How does a small protein grip a surface where oily side chains alternate with glycines, which offer little but backbone? That was the problem posed by our target, an IrrE N-terminal-like domain-containing protein, at a site built from helices and loops.

The target sequence: MRHHNHLTQSQNINDSLDKIVNFFNEIGISWSFGNVNSSTFLPGIEVKHGALVIDRQKLKHPGDLLHEAGHIAVTTRLKRLKFCGDAKSIGHKGGEEMAAIAWSWAALNYIGLSPEVVFHQQGYKGASESLIDAFENQGGFGHPLLSYWLMCEPQGTLGGYPKMSRWLREN

The starting design, a 64-residue minibinder: MKYSKYLKEKGISVPEWIKSKVKTNKYYRNISEEMLDDFIEVLAPEEKEELKKEVKKLRKELNK

Every structure and every change in binding described here was computed, with nothing measured at the bench. Each variant was made from the best design so far, which we will call the template, and compared with it. To keep the chains apart, remember that residues numbered above 64 belong to the target, and all the others mentioned belong to the binder.

## Variant 1: position 3

We begin in the binder's first helix, with arginine in place of Tyr3. The tyrosine lay against the target's Pro144, Ser147 and Pro154.

For binding, this edit was predicted to be detrimental, and the template stayed. No reliable pose emerged, so there were no new contacts to inspect. A flexible, charged chain was probably a poor substitute for a ring beside prolines.

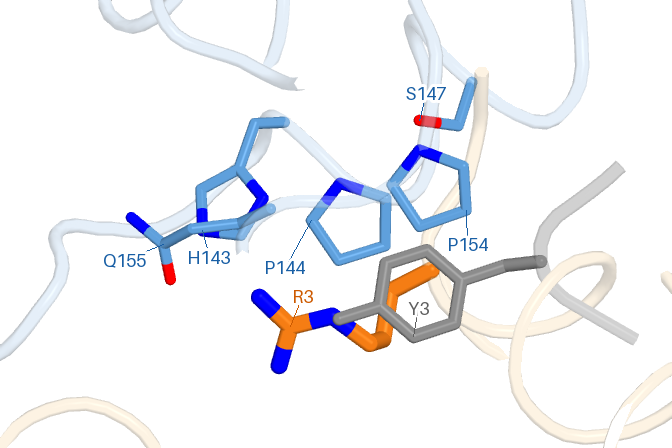
Arginine in place of Tyr3, overlaid on the template's pose near Pro144, Ser147 and Pro154, with the old side chain gray, the new one orange and target residues blue. In every panel, a dashed line is a polar contact in that particular model; the text goes by what most predictions agree on, which may be fewer bonds.

## Variant 2: position 26

Next came arginine in place of Lys26, a third-helix residue that rested on the target's Gln138.

This variant was expected to bind more weakly than the template and was set aside. Its placement on the target was uncertain, leaving the loss unexplained. Keeping the positive charge was evidently not enough.

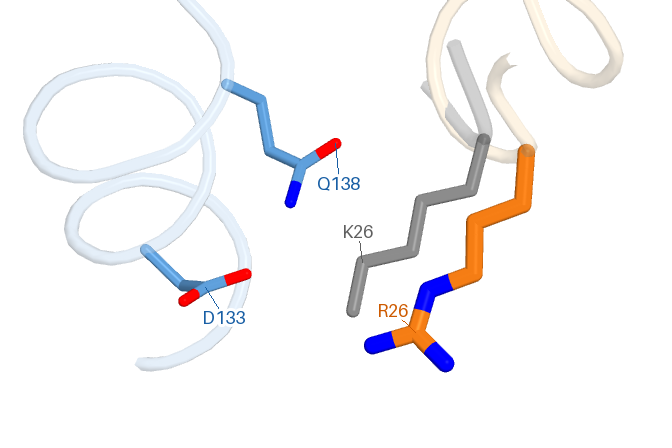
Arginine in place of Lys26, overlaid on the template's pose near the target's Asp133 and Gln138.

## Variant 3: positions 27 and 39

Two edits came together: phenylalanine in place of Tyr27, which touched the target's Phe141, and leucine in place of Phe39, which reached from the fourth helix to Met98, Pro144 and Leu145.

Predicted affinity came out about flat, and neither edit was kept. Phe27 added contacts with Ser130, Ala134 and Gln138, while Leu39 held only Leu145. A gain may have offset a loss, but the pair could not establish that.

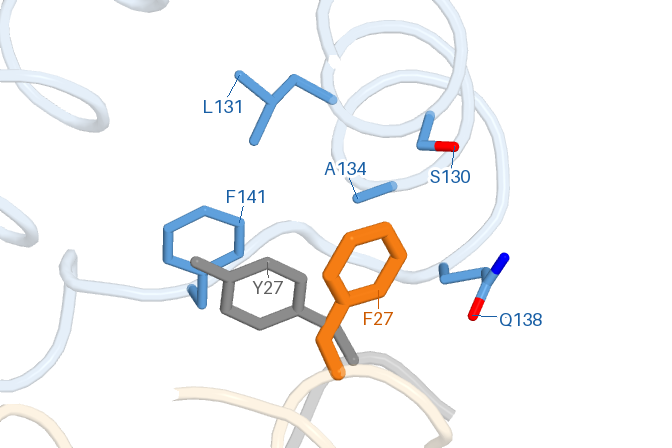
Phenylalanine in place of Tyr27, with the target's Ser130, Leu131, Ala134, Gln138 and Phe141.

## Variant 4: position 3

Here we had phenylalanine in place of Tyr3, removing just the hydroxyl from the ring that met the target's Pro144, Ser147 and Pro154.

The edit was expected to strengthen the complex, and Phe3 entered the template. The ring kept both prolines and let go of Ser147. Proline packs well against aromatic faces, and the hydroxyl may have cost more to strip of water than it repaid.

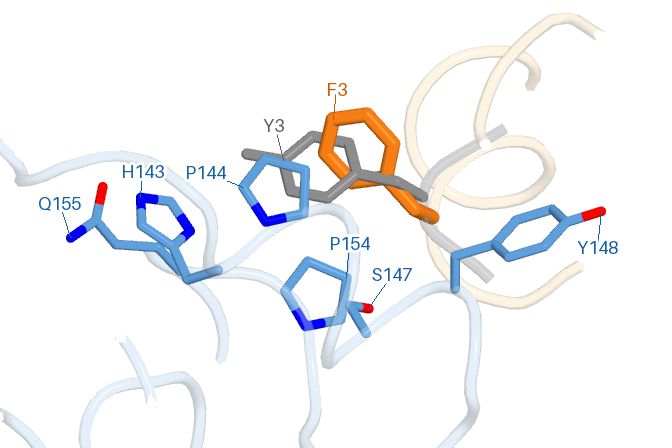
Phenylalanine in place of Tyr3, with target residues including Pro144, Ser147 and Pro154.

## Variant 5: positions 2 and 27

This variant combined isoleucine in place of Lys2 with methionine in place of Tyr27. The lysine, in the opening loop, only grazed the target's Ser147, Leu150 and Pro154, while the tyrosine leaned on Phe141.

The pair was predicted to benefit binding, and both edits were carried forward. Ile2 remained peripheral, Met27 reached Leu131 and Ala134 as well as Phe141, and the binder's Asp38 gained a hydrogen bond to the Gly95 backbone. Flexible methionine plausibly suited that nonpolar patch, though this comparison could not divide the credit.

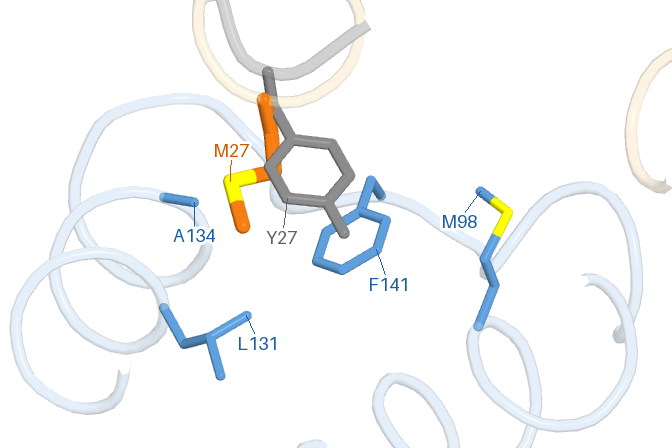
Methionine in place of Tyr27, with the target's Met98, Leu131, Ala134 and Phe141.

## Variant 6: position 3

Now consider arginine in place of Phe3, whose ring sat against the target's Pro144 and Pro154.

The prediction was for far weaker binding than the template's, so Phe3 stayed. Once again, arginine here yielded no trustworthy pose, supporting the inference that this proline surface preferred a ring to a charge.

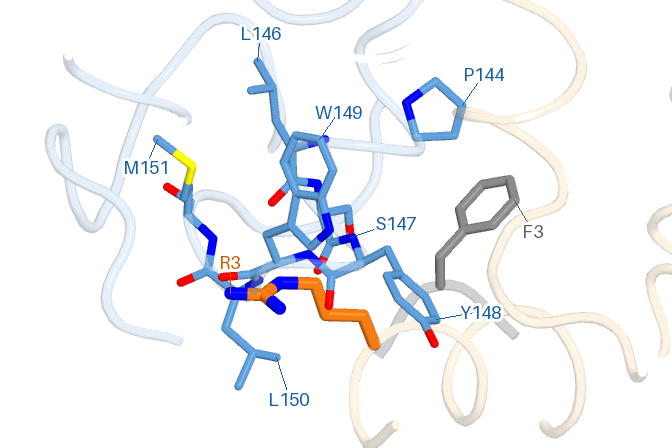
Arginine in place of Phe3, overlaid on the template's pose near the target's Pro144, Ser147 and Tyr148.

## Variant 7: position 43

In the fourth helix came glutamate in place of Leu43, which nestled against the target's Pro144, Leu145 and Tyr148.

Computed affinity fell sharply, and the edit was dropped. Glu43 retained only Pro144, and the binder's Trp17 lost its contact with that proline, although a few contacts formed elsewhere. A carboxylate likely paid heavily for leaving water to face these largely nonpolar side chains.

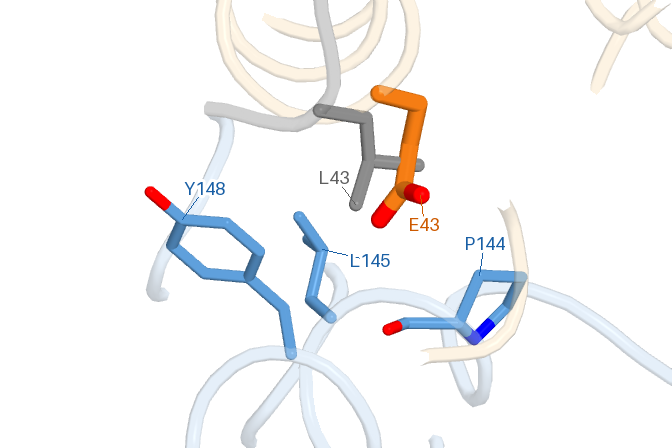
Glutamate in place of Leu43, with the target's Pro144, Leu145 and Tyr148.

## Variant 8: positions 38 and 39

This variant had tyrosine in place of both Asp38 and Phe39. The aspartate touched the target's Lys93 and Gly94 and hydrogen-bonded to the backbone of Gly94 and Gly95. The phenylalanine covered Met98, Pro144 and Leu145.

Together the edits were expected to weaken the complex greatly, and neither was kept. Tyr38 moved to Gly95 and Glu96, hydrogen-bonding to the latter. Tyr39 kept the old partners, but the binder's Leu43 lost Tyr148. Giving up the backbone bonds, burying a hydroxyl, or both could have been responsible.

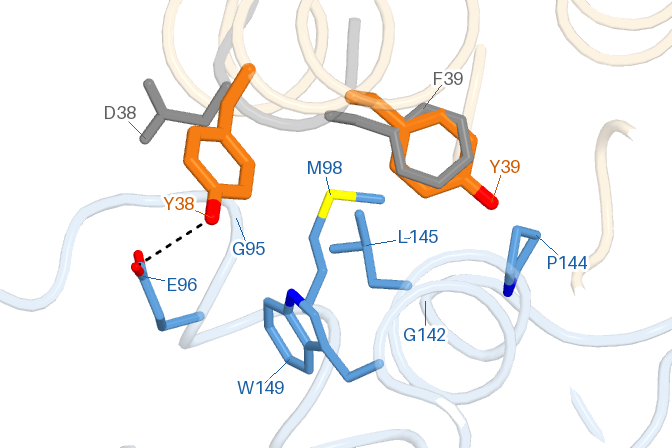
Tyrosine in place of Asp38 and Phe39, with target residues including Gly95, Glu96, Met98, Pro144 and Leu145.

## Variant 9: position 33

Then came aspartate in place of Glu33, shortening a fourth-helix side chain that had no consistent contact with the target.

For binding, this was predicted to be highly beneficial, and Asp33 joined the template. It made no lasting contact either. Elsewhere, the binder's Asn25 settled against Gln138 and its Tyr28 against Met98, while Asp38 lost its bond to Gly95. The effect was presumably indirect, perhaps through the start of the helix, but the contacts did not explain its size.

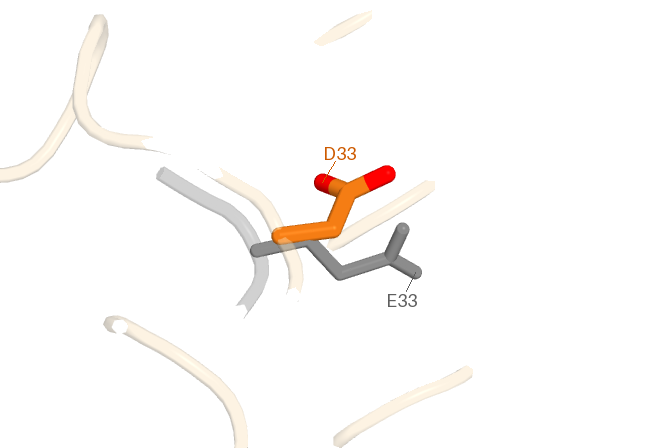
Aspartate in place of Glu33, with no target residue near enough to be drawn.

## Variant 10: positions 26 and 28

The third helix received proline in place of Lys26 and phenylalanine in place of Tyr28. The lysine's backbone hydrogen-bonded to the target's Gln138. The tyrosine touched Met98 and Phe141 and hydrogen-bonded to the Gly142 backbone.

This variant was expected to bind much more weakly than the template, which was retained. Pro26 only brushed Gln138, Phe28 kept the packing without the bond, and the binder's Asn25 lost its hold on Gln138 and Gly140. Proline has no backbone NH and phenylalanine no hydroxyl, so either could have unsettled this network, despite new bonds elsewhere.

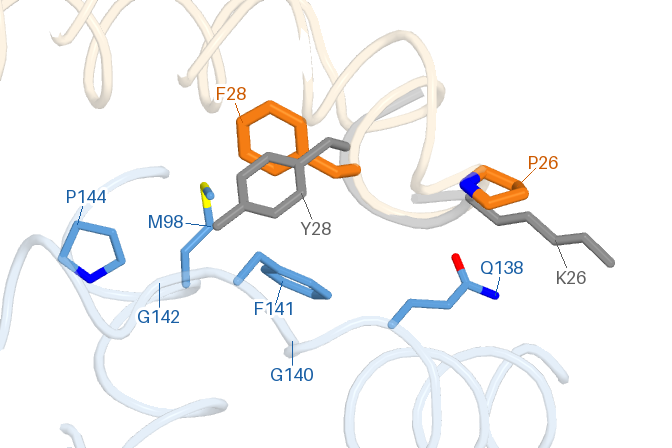
Proline in place of Lys26 and phenylalanine in place of Tyr28, with the target's Met98, Gln138, Phe141 and Gly142.

## Variant 11: position 39

Leucine in place of Phe39 now appeared alone, at the ring that spanned the target's Met98, Pro144 and Leu145.

Predicted affinity dropped steeply, and Phe39 stayed. Leu39 missed Pro144, and the binder's Tyr28 and Ile31 both came off Met98, though contacts grew around Gly94 and Gly95. The ring probably supported the surrounding packing. In variant 3, the accompanying Phe27 or the different template may have masked this cost.

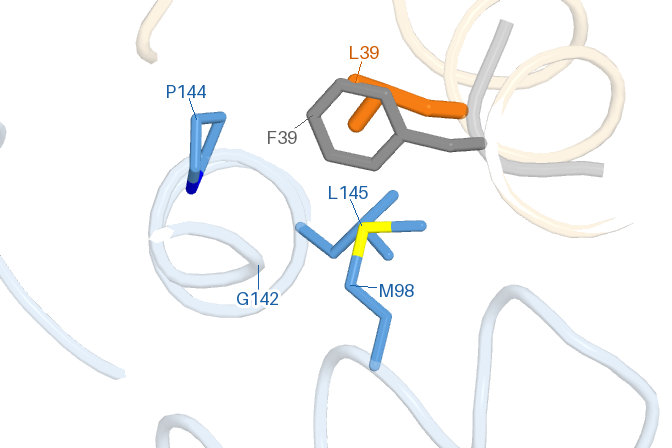
Leucine in place of Phe39, with the target's Met98, Gly142, Pro144 and Leu145.

## Variant 12: position 21

In the second helix we had glutamine in place of Lys21, which hydrogen-bonded to the backbone of the target's Gln138.

The edit was expected to leave the complex essentially unchanged and was not adopted. Gln21 barely reached Gln138, while the backbone of the binder's Phe3 gained a bond to Ser147. The lysine's bond was apparently dispensable, or else compensated.

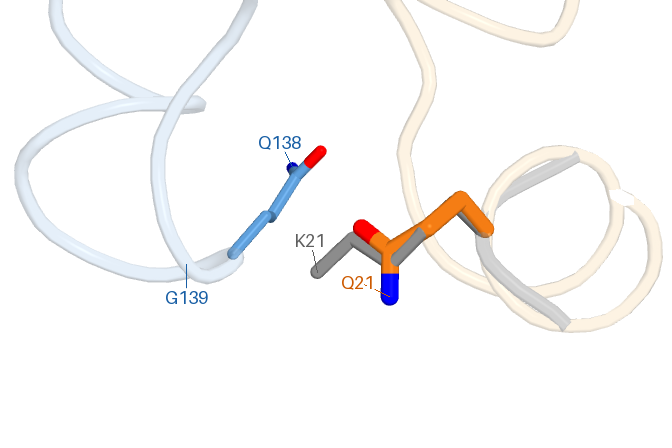
Glutamine in place of Lys21, with the target's Gln138 and Gly139.

## Variant 13: position 43

Next was alanine in place of Leu43, trimming the side chain that met the target's Pro144, Leu145 and Tyr148.

The edit was predicted to be severely detrimental to binding, and Leu43 remained. No dependable pose was found. Taken with the glutamate result, this suggested that the position needed nonpolar bulk, more than a methyl group could supply.

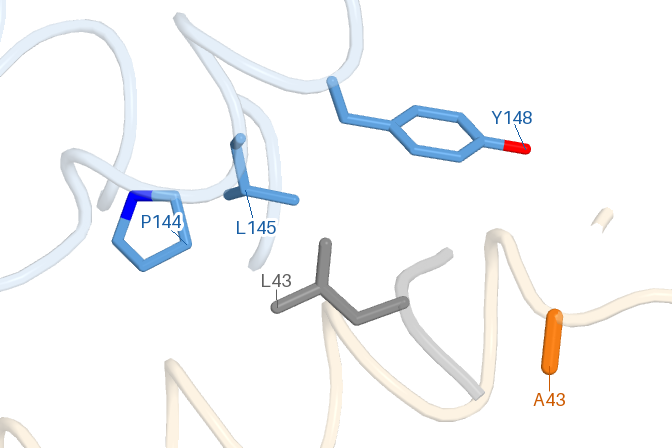
Alanine in place of Leu43, overlaid on the template's pose near the target's Pro144, Leu145 and Tyr148.

## Variant 14: position 39

This time it was methionine in place of Phe39, the binder's ring against Met98, Pro144 and Leu145.

Binding was expected to be far weaker than the template's, so the edit was discarded. Like leucine, Met39 kept Met98 and Leu145 but missed Pro144. The binder's Tyr28 again lost Met98, and its Asn25 loosened. Greasiness alone seemed insufficient without the ring's breadth.

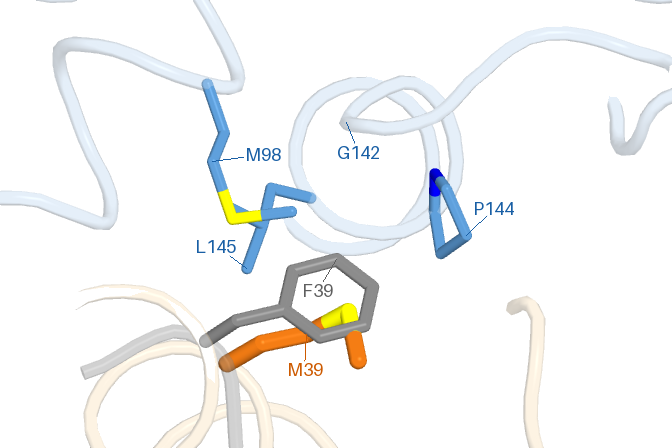
Methionine in place of Phe39, with the target's Met98, Gly142, Pro144 and Leu145.

## Variant 15: position 25

A binder loop took aspartate in place of Asn25, which touched the target's Gln138 and hydrogen-bonded to the backbone of Gln138 and Gly140.

Computed affinity went far down, and Asn25 was kept. Asp25 only skimmed those residues, and the binder's Lys26, Met27 and Tyr28 each lost a contact. Asparagine's amide can donate hydrogen bonds to backbone carbonyls, which a carboxylate cannot, and that likely mattered here.

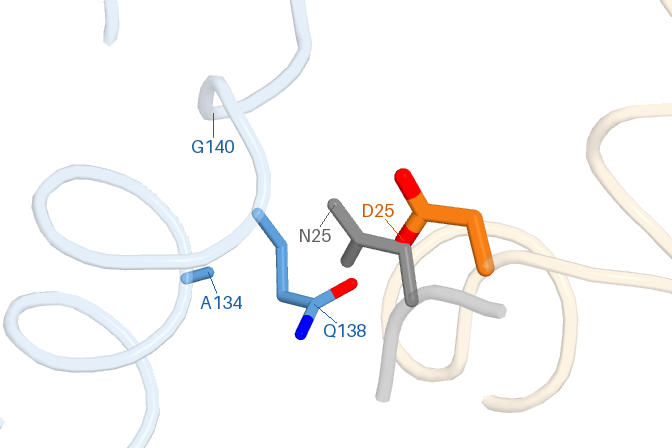
Aspartate in place of Asn25, with the target's Ala134, Gln138 and Gly140.

## Variant 16: position 27

Tyrosine in place of Met27 restored the starting residue. The methionine lay among the target's Ser130, Leu131, Ala134 and Phe141.

The edit was expected to weaken the complex substantially, so Met27 stayed. Tyr27 hydrogen-bonded to Ser130 but lost Leu131, while the binder's Asn25 and Tyr28 both gave up contacts. The rigid ring may have displaced its neighbours. This isolated methionine's advantage in the current template, whereas Ile2's contribution remained unknown.

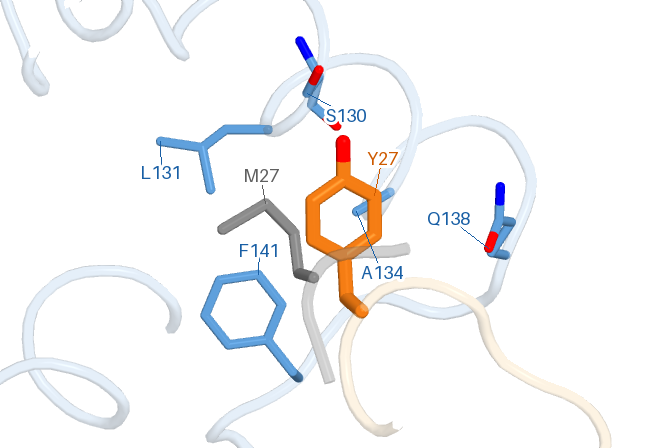
Tyrosine in place of Met27, with the target's Ser130, Leu131, Ala134, Gln138 and Phe141.

## Variant 17: position 3

Back in the first helix came valine in place of Phe3, whose steady partner was now the target's Pro144.

For binding, this was predicted to be strongly detrimental, and the template was unchanged. Val3 still touched Pro144, but the binder's Tyr28, Asp38 and Leu43 lost Met98, Gly94 and Leu145 respectively. Perhaps the larger ring helped seat the whole binder.

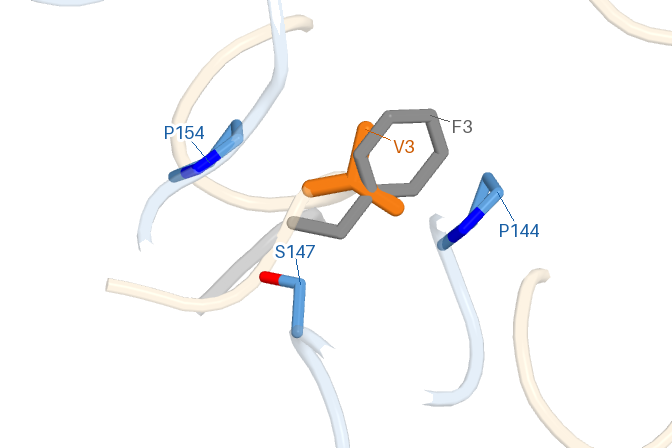
Valine in place of Phe3, with the target's Pro144, Ser147 and Pro154.

## Variant 18: position 25

Here the edit was lysine in place of Asn25, the amide bonded to the target's backbone at Gln138 and Gly140.

The variant was expected to bind far more weakly than the template and was not kept. Its pose could not be established. Lysine can donate hydrogen bonds, so, alongside aspartate, it suggested that this spot required a short, neutral donor.

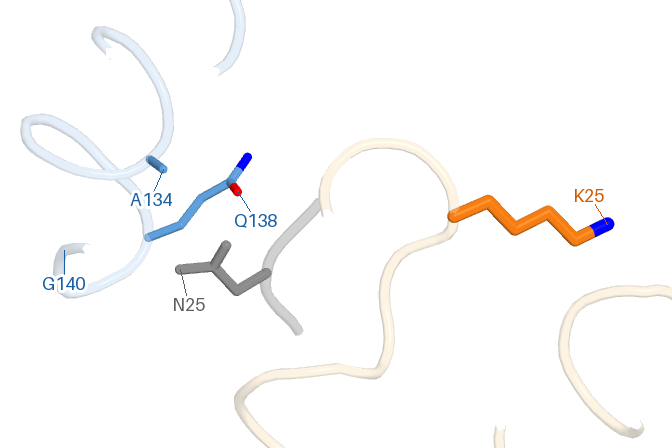
Lysine in place of Asn25, overlaid on the template's pose near the target's Ala134, Gln138 and Gly140.

## What the target wanted

The best design overall was variant 9, carrying Ile2, Phe3, Met27 and Asp33. It was predicted to bind far better than the starting design, with a confidently modelled interface.

Its sequence: MIFSKYLKEKGISVPEWIKSKVKTNKMYRNISDEMLDDFIEVLAPEEKEELKKEVKKLRKELNK

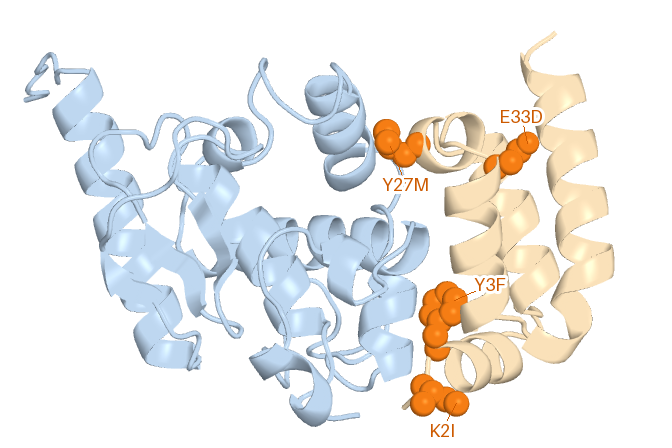
The final complex, with the target pale blue, the binder pale orange and side chains that differ from the start as orange spheres.

The predictions favored a nonpolar core of well-matched shapes. On the binder, that meant phenylalanine at 3 against the target's Pro144, phenylalanine at 39 across Met98, Pro144 and Leu145, and leucine at 43 reaching Tyr148. Flexible methionine at 27 suited the patch around Leu131, Ala134 and Phe141.

Beside that core, they favored hydrogen bonds to the target's backbone, most clearly from the binder's Asn25 to Gln138 and Gly140. Tyr28 and Asp38 also bonded to backbone, at Gly142 and Gly94, but were changed only in pairs, so their importance was less certain. Position 21 tolerated glutamine, and aspartate was preferred at 33, away from the interface.

The predictions argued against arginine at 3 or 26, glutamate at 43, either charge at 25, tyrosine at 27, and smaller side chains at 3, 39 or 43.